Engineer: The target is a SnoaL-like domain-containing protein from Actinomycetota, and the binder is a 94-residue minibinder.

Target sequence: MTEYEKALRPEDITRLFVERSNAGDAAGVAALYEEDAVLAYPPGRRTVGREAIRALWEKVLANAPTFRPETPLPTLISGDLALTSTPPSDGAGARAQVARRQPDGSWLRVLDQPEFVTPTD

Starting binder: QFIALADLPKGSPEYRRLKAKQKKARKQMVAIDAELEALLAQAEANPGSKELKAAIRAKMREHRRVMRDAIHDMDLDNPADKKSVILQTKIRQN

Computed backbone of the complex, before any changes:
Amino acid sequence: MTEYEKALRPEDITRLFVERSNAGDAAGVAALYEEDAVLAYPPGRRTVGREAIRALWEKVLANAPTFRPETPLPTLISGDLALTSTPPSDGAGARAQVARRQPDGSWLRVLDQPEFVTPTD
Amino acid sequence: QFIALADLPKGSPEYRRLKAKQKKARKQMVAIDAELEALLAQAEANPGSKELKAAIRAKMREHRRVMRDAIHDMDLDNPADKKSVILQTKIRQN
């Protein structure tokens, strides 16, 4: 059994998310989140907790979307918290995530807003 | 403020209004998703078409508007909602 690669920097989470999503590995995607993390997905809903996040991605990834790498904005770090984000692109809203440093020095997501929706266009 | 349908007393005026609003929004979502599927199929046949890409983006903006206006909670056990989430995920990631 191969253990999952740990994110040594906050931005490693984004790379691992893409890799594991493209592999259809819902358990591996969920492993990037803290046990009580909050994901603002699917649209209009919050998915709370690692197991619920795993179940969401298992349903979504079963149809094997291809995730492409994105160019993030510079990571902001204060103490044990980091903000990773992606600017708006191609009509899609910005993304932002809060990650927290774990006791072993690796990083996990605590809050995930995969798309900000603008009120008026 | 976000209020889920489950947080309201059944039969209350607020419950009935939100339920009707969500029902209308889901019908609009199904129609928009059908159009998105057709556009995606055309885009697969014509992978360089800027016109098809623009049409897809415009239809996605319409979907976002419907969801924003109707406090809609997606249910992945509902086949129409699951289809909608998969389409949005696919479009955003391509």
């Amino acid at each position: 059994m191969t253990e999952y690669e740990k994110a040594l920097r906050p931005e490693d989470i984004t790379r691992l998310f893409v890799e594991r999503s493209n592999a259809g590995d819902a358990a591996g995607v969920a492993a990037l989140y803290e046990e009580d993390a909050v994901l603002a997905y699917p649209p209009g809903r919050r998915t709370v907790g690692r197991e619920a996040i795993r179940a969401l991605w298992e349903k979504v990834l079963a149809n094997a979307p291809t995730f492409r790498p994105e160019t993030p904005l510079p990571t902001l770090i204060s103490g044990d918290l980091a903000l990773t984000s992606t600017p708006p692109s191609d009509g899609a809203g910005a993304r932002a995530q809060v990650a927290r440093r774990q006791p072993d020095g690796s990083w996990l997501r605590v809050l995930d807003q995969p798309e900000f929706v603008t009120p008026t266009d | 403020q976000f209020i889920a349908l489950a947080d309201l007393p059944k039969g209350s005026p607020e419950y009935r209004r939100l339920k009707a609003k969500q029902k209308k929004a889901r019908k609009q979502m199904v129609a928009i998703d059908a159009e998105l599927e057709a556009l995606l199929a055309q885009a697969e046949a014509n992978p360089g078409s800027k016109e098809l890409k623009a049409a897809i983006r415009a239809k996605m903006r319409e979907h976002r508007r419907v969801m924003r206006d109707a406090i809609h909670d997606m249910d992945l056990d509902n086949p129409a909602d699951k289809k909608s989430v998969i389409l949005q995920t696919k479009i955003r990631q391509n």

Where is the site?

Analyst: Mostly on target loops, around Y41 to R45, N63 to E70, D90 to G93 and P114 to D121, plus a helix bearing L56, K59 and V60. The binder faces it with helices 2 and 3 and the loop between them. All structures and binding effects here are computed, and none is measured.

Engineer: The start is our first working design. Is the R65→K mutant worse at binding?

Analyst: No, it is predicted to be about equivalent. On helix 2, binder R65 only grazes target D121, and lysine makes no lasting contact, so there seems little to lose.

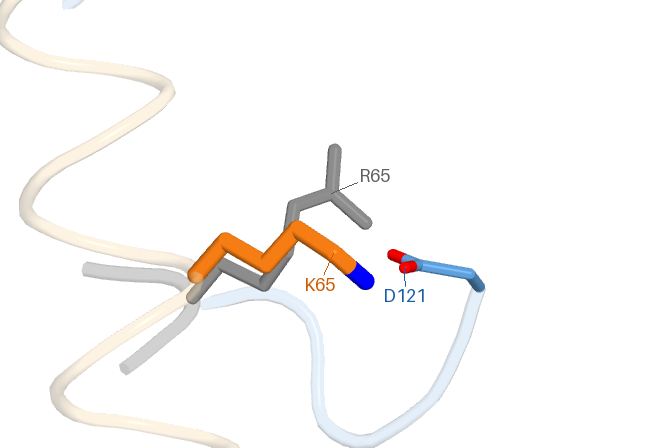
R65→K near target D121, with the old side chain gray, the new one orange and target residues blue. Dashes in these pictures mark polar contacts in a single prediction; the text goes by what most predictions agree on, which may be fewer bonds.

Engineer: Rate R92→P as positive, negative or null for affinity.

Analyst: Negative, by prediction. On helix 3, binder R92 pairs with target E115, hydrogen-bonds to the G93 backbone and rests against A92 and R95. The mutant cannot be placed reliably; proline may distort the helix end.

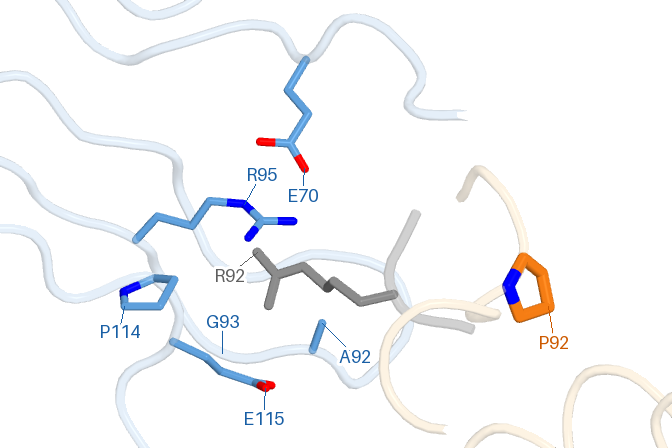
R92→P laid onto the earlier pose, with target A92, G93, R95 and E115.

Engineer: Is T89→L likely to hurt the interaction?

Analyst: No, it is predicted to help greatly, and it joins the working design. On helix 3, threonine hydrogen-bonds to target Y41 and touches V60, whereas leucine lies against P65 and F67. Those nonpolar rings probably suit a larger hydrophobic side chain. Binder K82 and Q93 also gain hydrogen bonds to the target backbone.

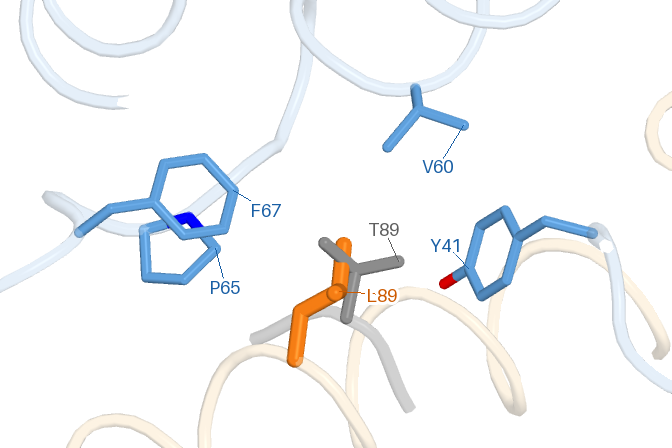
T89→L with target Y41, V60, P65 and F67.

Engineer: How does M74→A rank against that working design?

Analyst: Below it in predicted binding. In the connecting loop, binder M74 covers target P42 and P43, and its backbone hydrogen-bonds to R45. Alanine holds none of these contacts, probably being too short to anchor the loop.

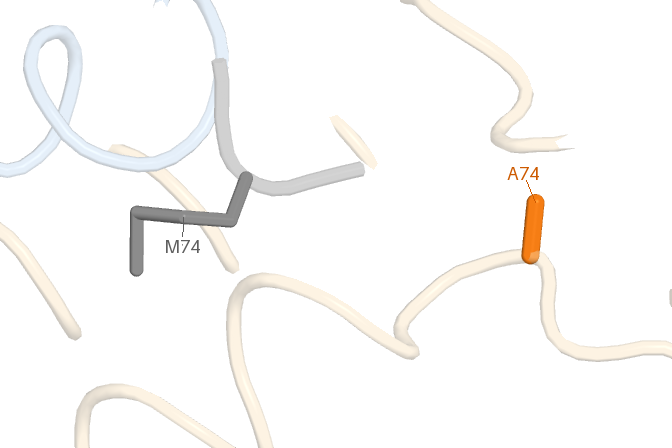
M74→A, with the old binder laid onto the new pose.

Engineer: If we make D75→N, do we lose affinity?

Analyst: Yes, predicted affinity falls sharply. Binder D75, in the same loop, has no stable target contact, and the mutant has no dependable pose. The contacts don't explain the loss.

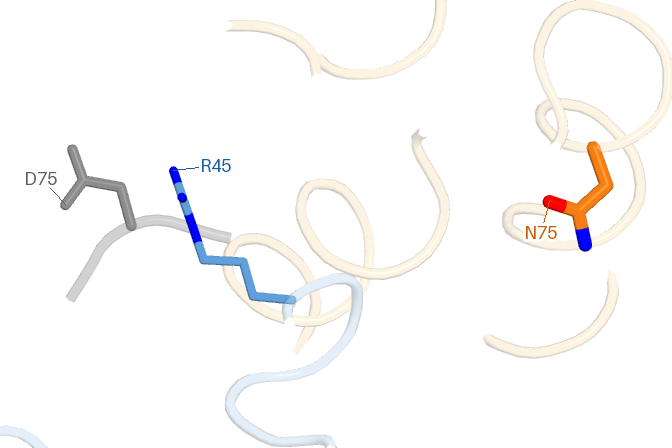
D75→N laid onto the earlier pose, near target R45.

Engineer: Does N94→L make the binder less effective?

Analyst: No, more effective in the predictions, so it is kept. Asparagine at the binder's terminus only brushes target R68 in the working design, while leucine hydrogen-bonds to it through the backbone. The side chain may therefore help indirectly, by positioning the terminus.

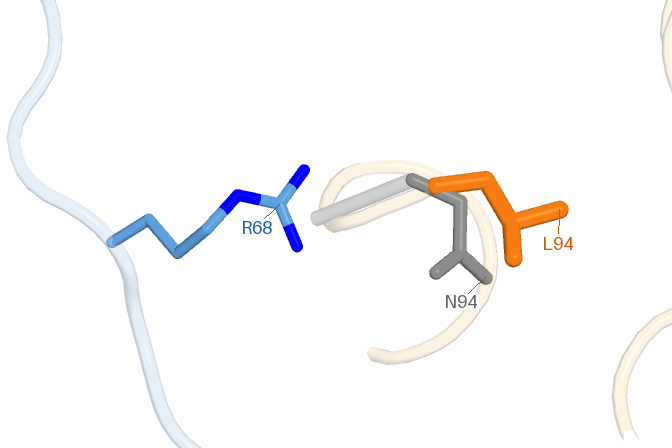
N94→L beside target R68.

Engineer: Is the D75→E mutant worse at binding than the working design?

Analyst: Yes, it is predicted to be far worse. Aspartate scarcely reaches target R45; glutamate forms a salt bridge with it, but the binder sits differently. Together with the asparagine result, this suggests the loop's shape depends on both aspartate's charge and its length.

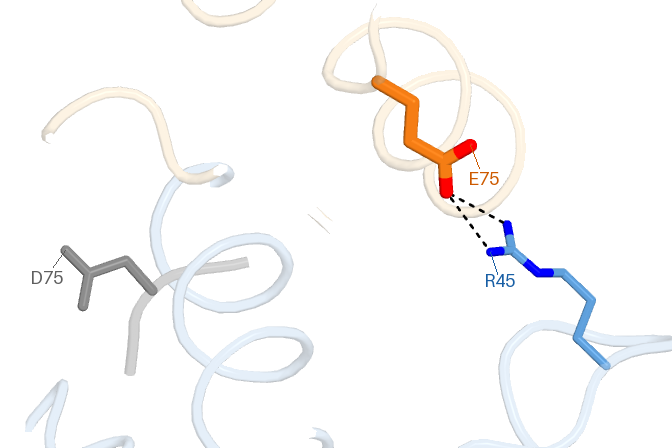
D75→E near target R45, with the old binder laid onto the new pose.

Engineer: Is K90→Q positive, negative or null for affinity?

Analyst: Negative, as modelled. Either side chain on helix 3 touches target P65, so the local contact offers no explanation. Elsewhere, hydrogen bonds rearrange and binder M74 loses target P43, which may contribute.

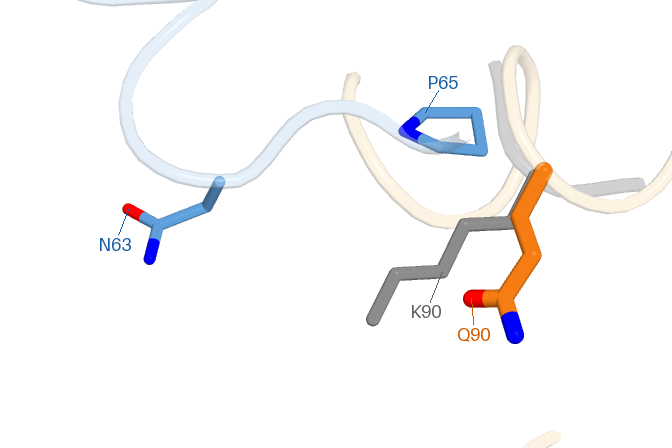
K90→Q with target N63 and P65.

Engineer: Would H72→Y hurt the interaction?

Analyst: No, it is expected to help, and it is carried forward. Both rings at this loop position merely skim target P43 and G44, so the benefit may be indirect. Binder R57, M67 and D73 gain contacts with target G91, P43 and G44 respectively, although some other contacts disappear.

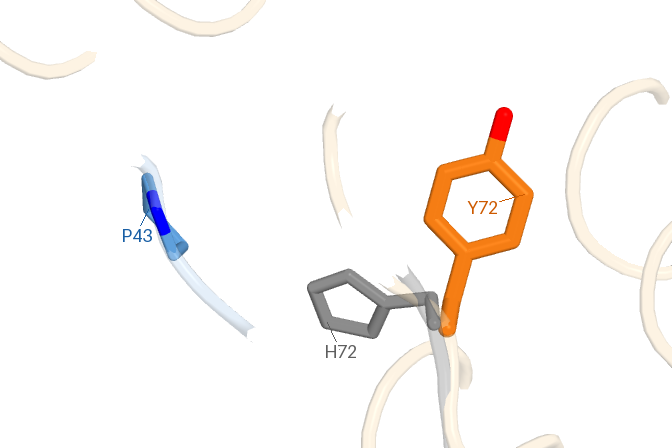
H72→Y beside target P43.

Engineer: Where does R92→Y rank against the working design?

Analyst: Below it, by prediction. Arginine now forms salt bridges with target E70 and E115. Tyrosine instead hydrogen-bonds to E115 and leans on G91 and A92, while binder L94 loses its bond to target R68. The rigid ring may displace the binder's end.

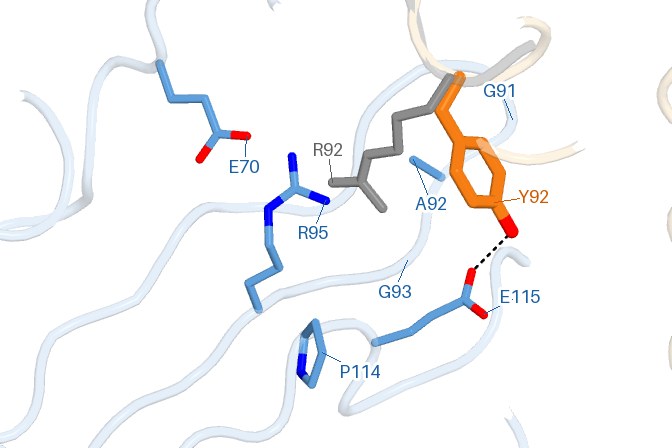
R92→Y with target E70, G91, A92 and E115.

Engineer: Do we lose affinity with R92→Q?

Analyst: No, computed affinity is about the same, and arginine stays. Glutamine retains only the contact with target A92. Perhaps arginine's salt bridges are offset by repulsion from nearby target R95.

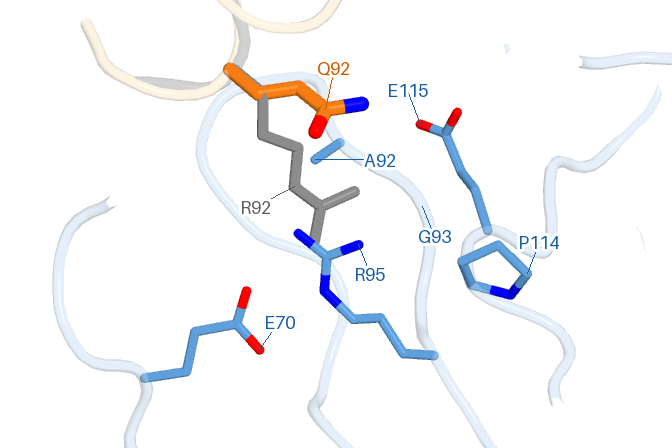
R92→Q with target E70, A92, R95 and E115.

Engineer: Does L76→W render the binder less effective?

Analyst: Yes, less effective as modelled. From the loop, binder L76 nestles against target P42, L56 and V60. Tryptophan touches K59 and V60 instead, and binder D73 and M74 lose contacts too. It is probably too bulky for this patch.

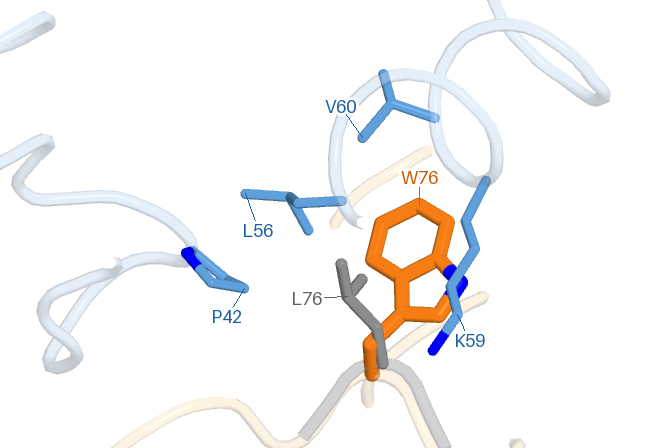
L76→W with target P42, L56, K59 and V60.

Engineer: Is the R92→S mutant worse at binding?

Analyst: No, it is predicted to be roughly equivalent, and the working design stands. Serine gives up the salt bridges and just brushes target R68, again suggesting that arginine's contacts bring little net benefit.

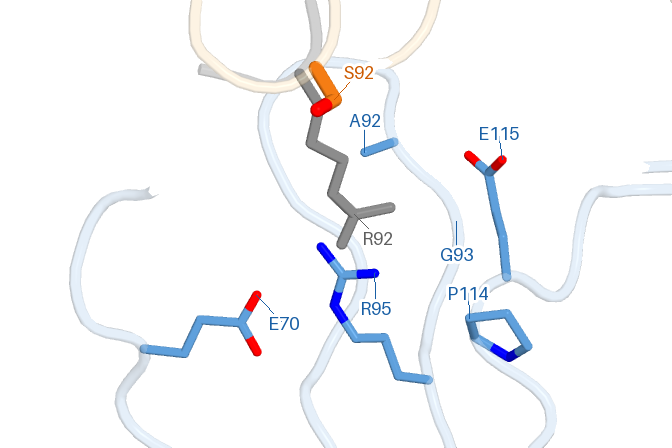
R92→S with target E70, A92, R95 and E115.

Engineer: How do you rate R61→G for affinity?

Analyst: Null, going by the prediction, so it is not adopted. Binder R61 on helix 2 touches target T120, and glycine has no steady partner. That contact appears dispensable.

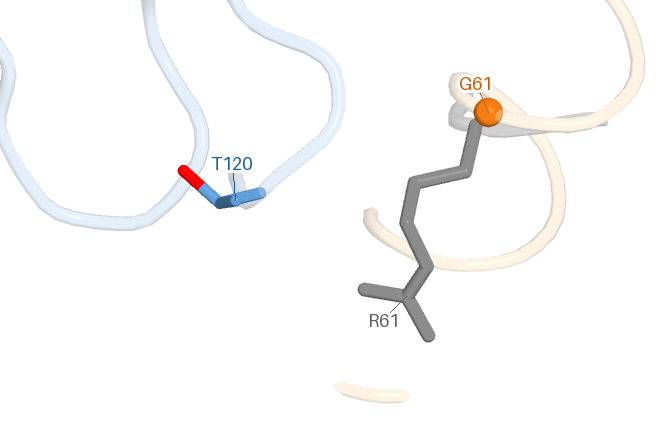
R61→G near target T120.

Engineer: Is L76→M likely to harm the interaction?

Analyst: No, it is expected to stay about the same, and leucine remains. Methionine keeps target P42 and V60 and trades L56 for K59. Its flexible nonpolar chain seems to adapt to the patch.

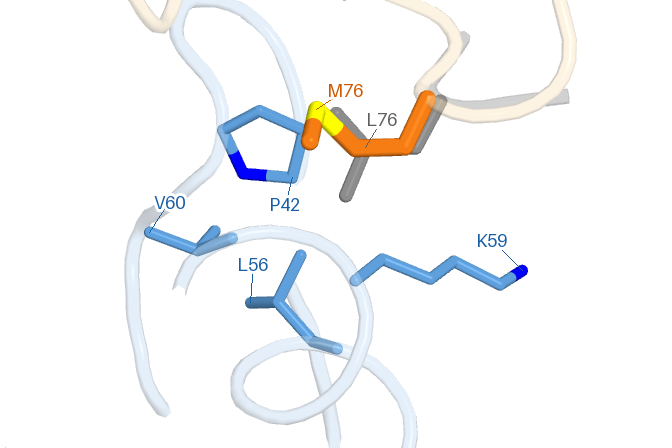
L76→M with target P42, L56, K59 and V60.

Engineer: How should R92→A/Q93→R be ranked?

Analyst: Far below the working design in predicted binding. Alanine drops the salt bridges. Next to it on helix 3, binder Q93 lies against target P65 and F67 and bonds through its side chain to the backbone of target R68; arginine loses that bond and the F67 contact. Since position 92 tolerates serine, Q93→R is the likelier cause, but neither mutation is tested alone.

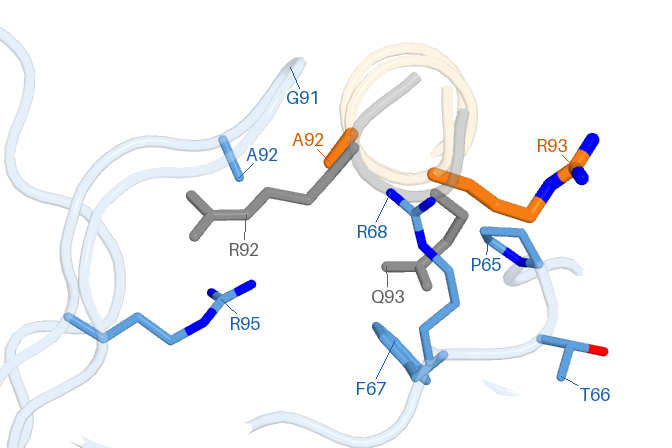
R92→A/Q93→R with target P65, F67, R68 and A92.

Engineer: If we make D73→Q/L76→V, do we lose affinity?

Analyst: No, we gain predicted affinity, and both are kept. Like aspartate, binder Q73 lies against target G44 and R45, but it adds a hydrogen bond to the G44 backbone and another from its own backbone to R45. Valine keeps leucine's contacts with target P42, L56 and V60 and adds K59. The loop may fit more closely, though the credit cannot be divided.

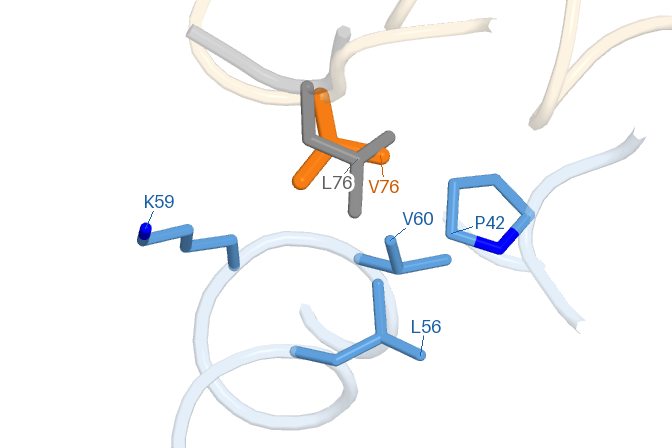
L76→V with target P42, L56, K59 and V60.

Engineer: Which design is best overall?

Analyst: The one carrying H72→Y/D73→Q/L76→V/T89→L/N94→L, predicted to bind far better than the start.

Final sequence: QFIALADLPKGSPEYRRLKAKQKKARKQMVAIDAELEALLAQAEANPGSKELKAAIRAKMREHRRVMRDAIYQMDVDNPADKKSVILQLKIRQL

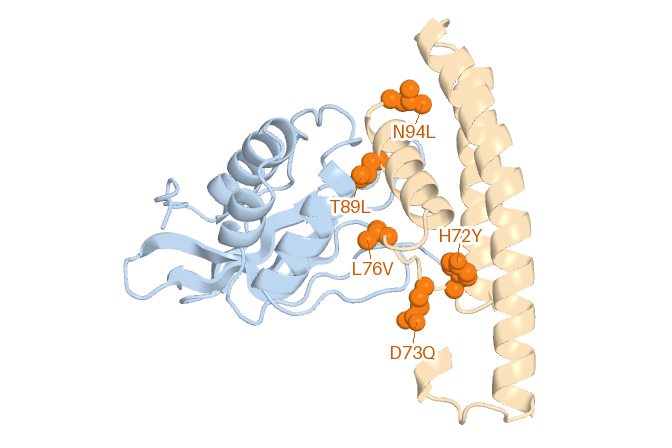
The final complex, with the target pale blue, the binder pale orange and side chains that differ from the start as orange spheres.

Engineer: What does this target want from a binder?

Analyst: The predictions favor a close fit along the binder's connecting loop and helix 3. That means leucine at 89 against target P65 and F67, methionine at 74 over target P42 and P43, and a modest nonpolar side chain at 76, with valine doing well alongside glutamine at 73. They also favor binder Y72, D75, K90 and L94, possibly for indirect reasons, and probably Q93 for its bond to the target backbone.

Binder positions 61 and 65 tolerate the changes tried, and 92 accepts arginine, glutamine or serine. The predictions argue against proline or tyrosine at 92, the R92→A/Q93→R pair, glutamine at 90, tryptophan at 76, alanine at 74, and even the conservative asparagine or glutamate at 75.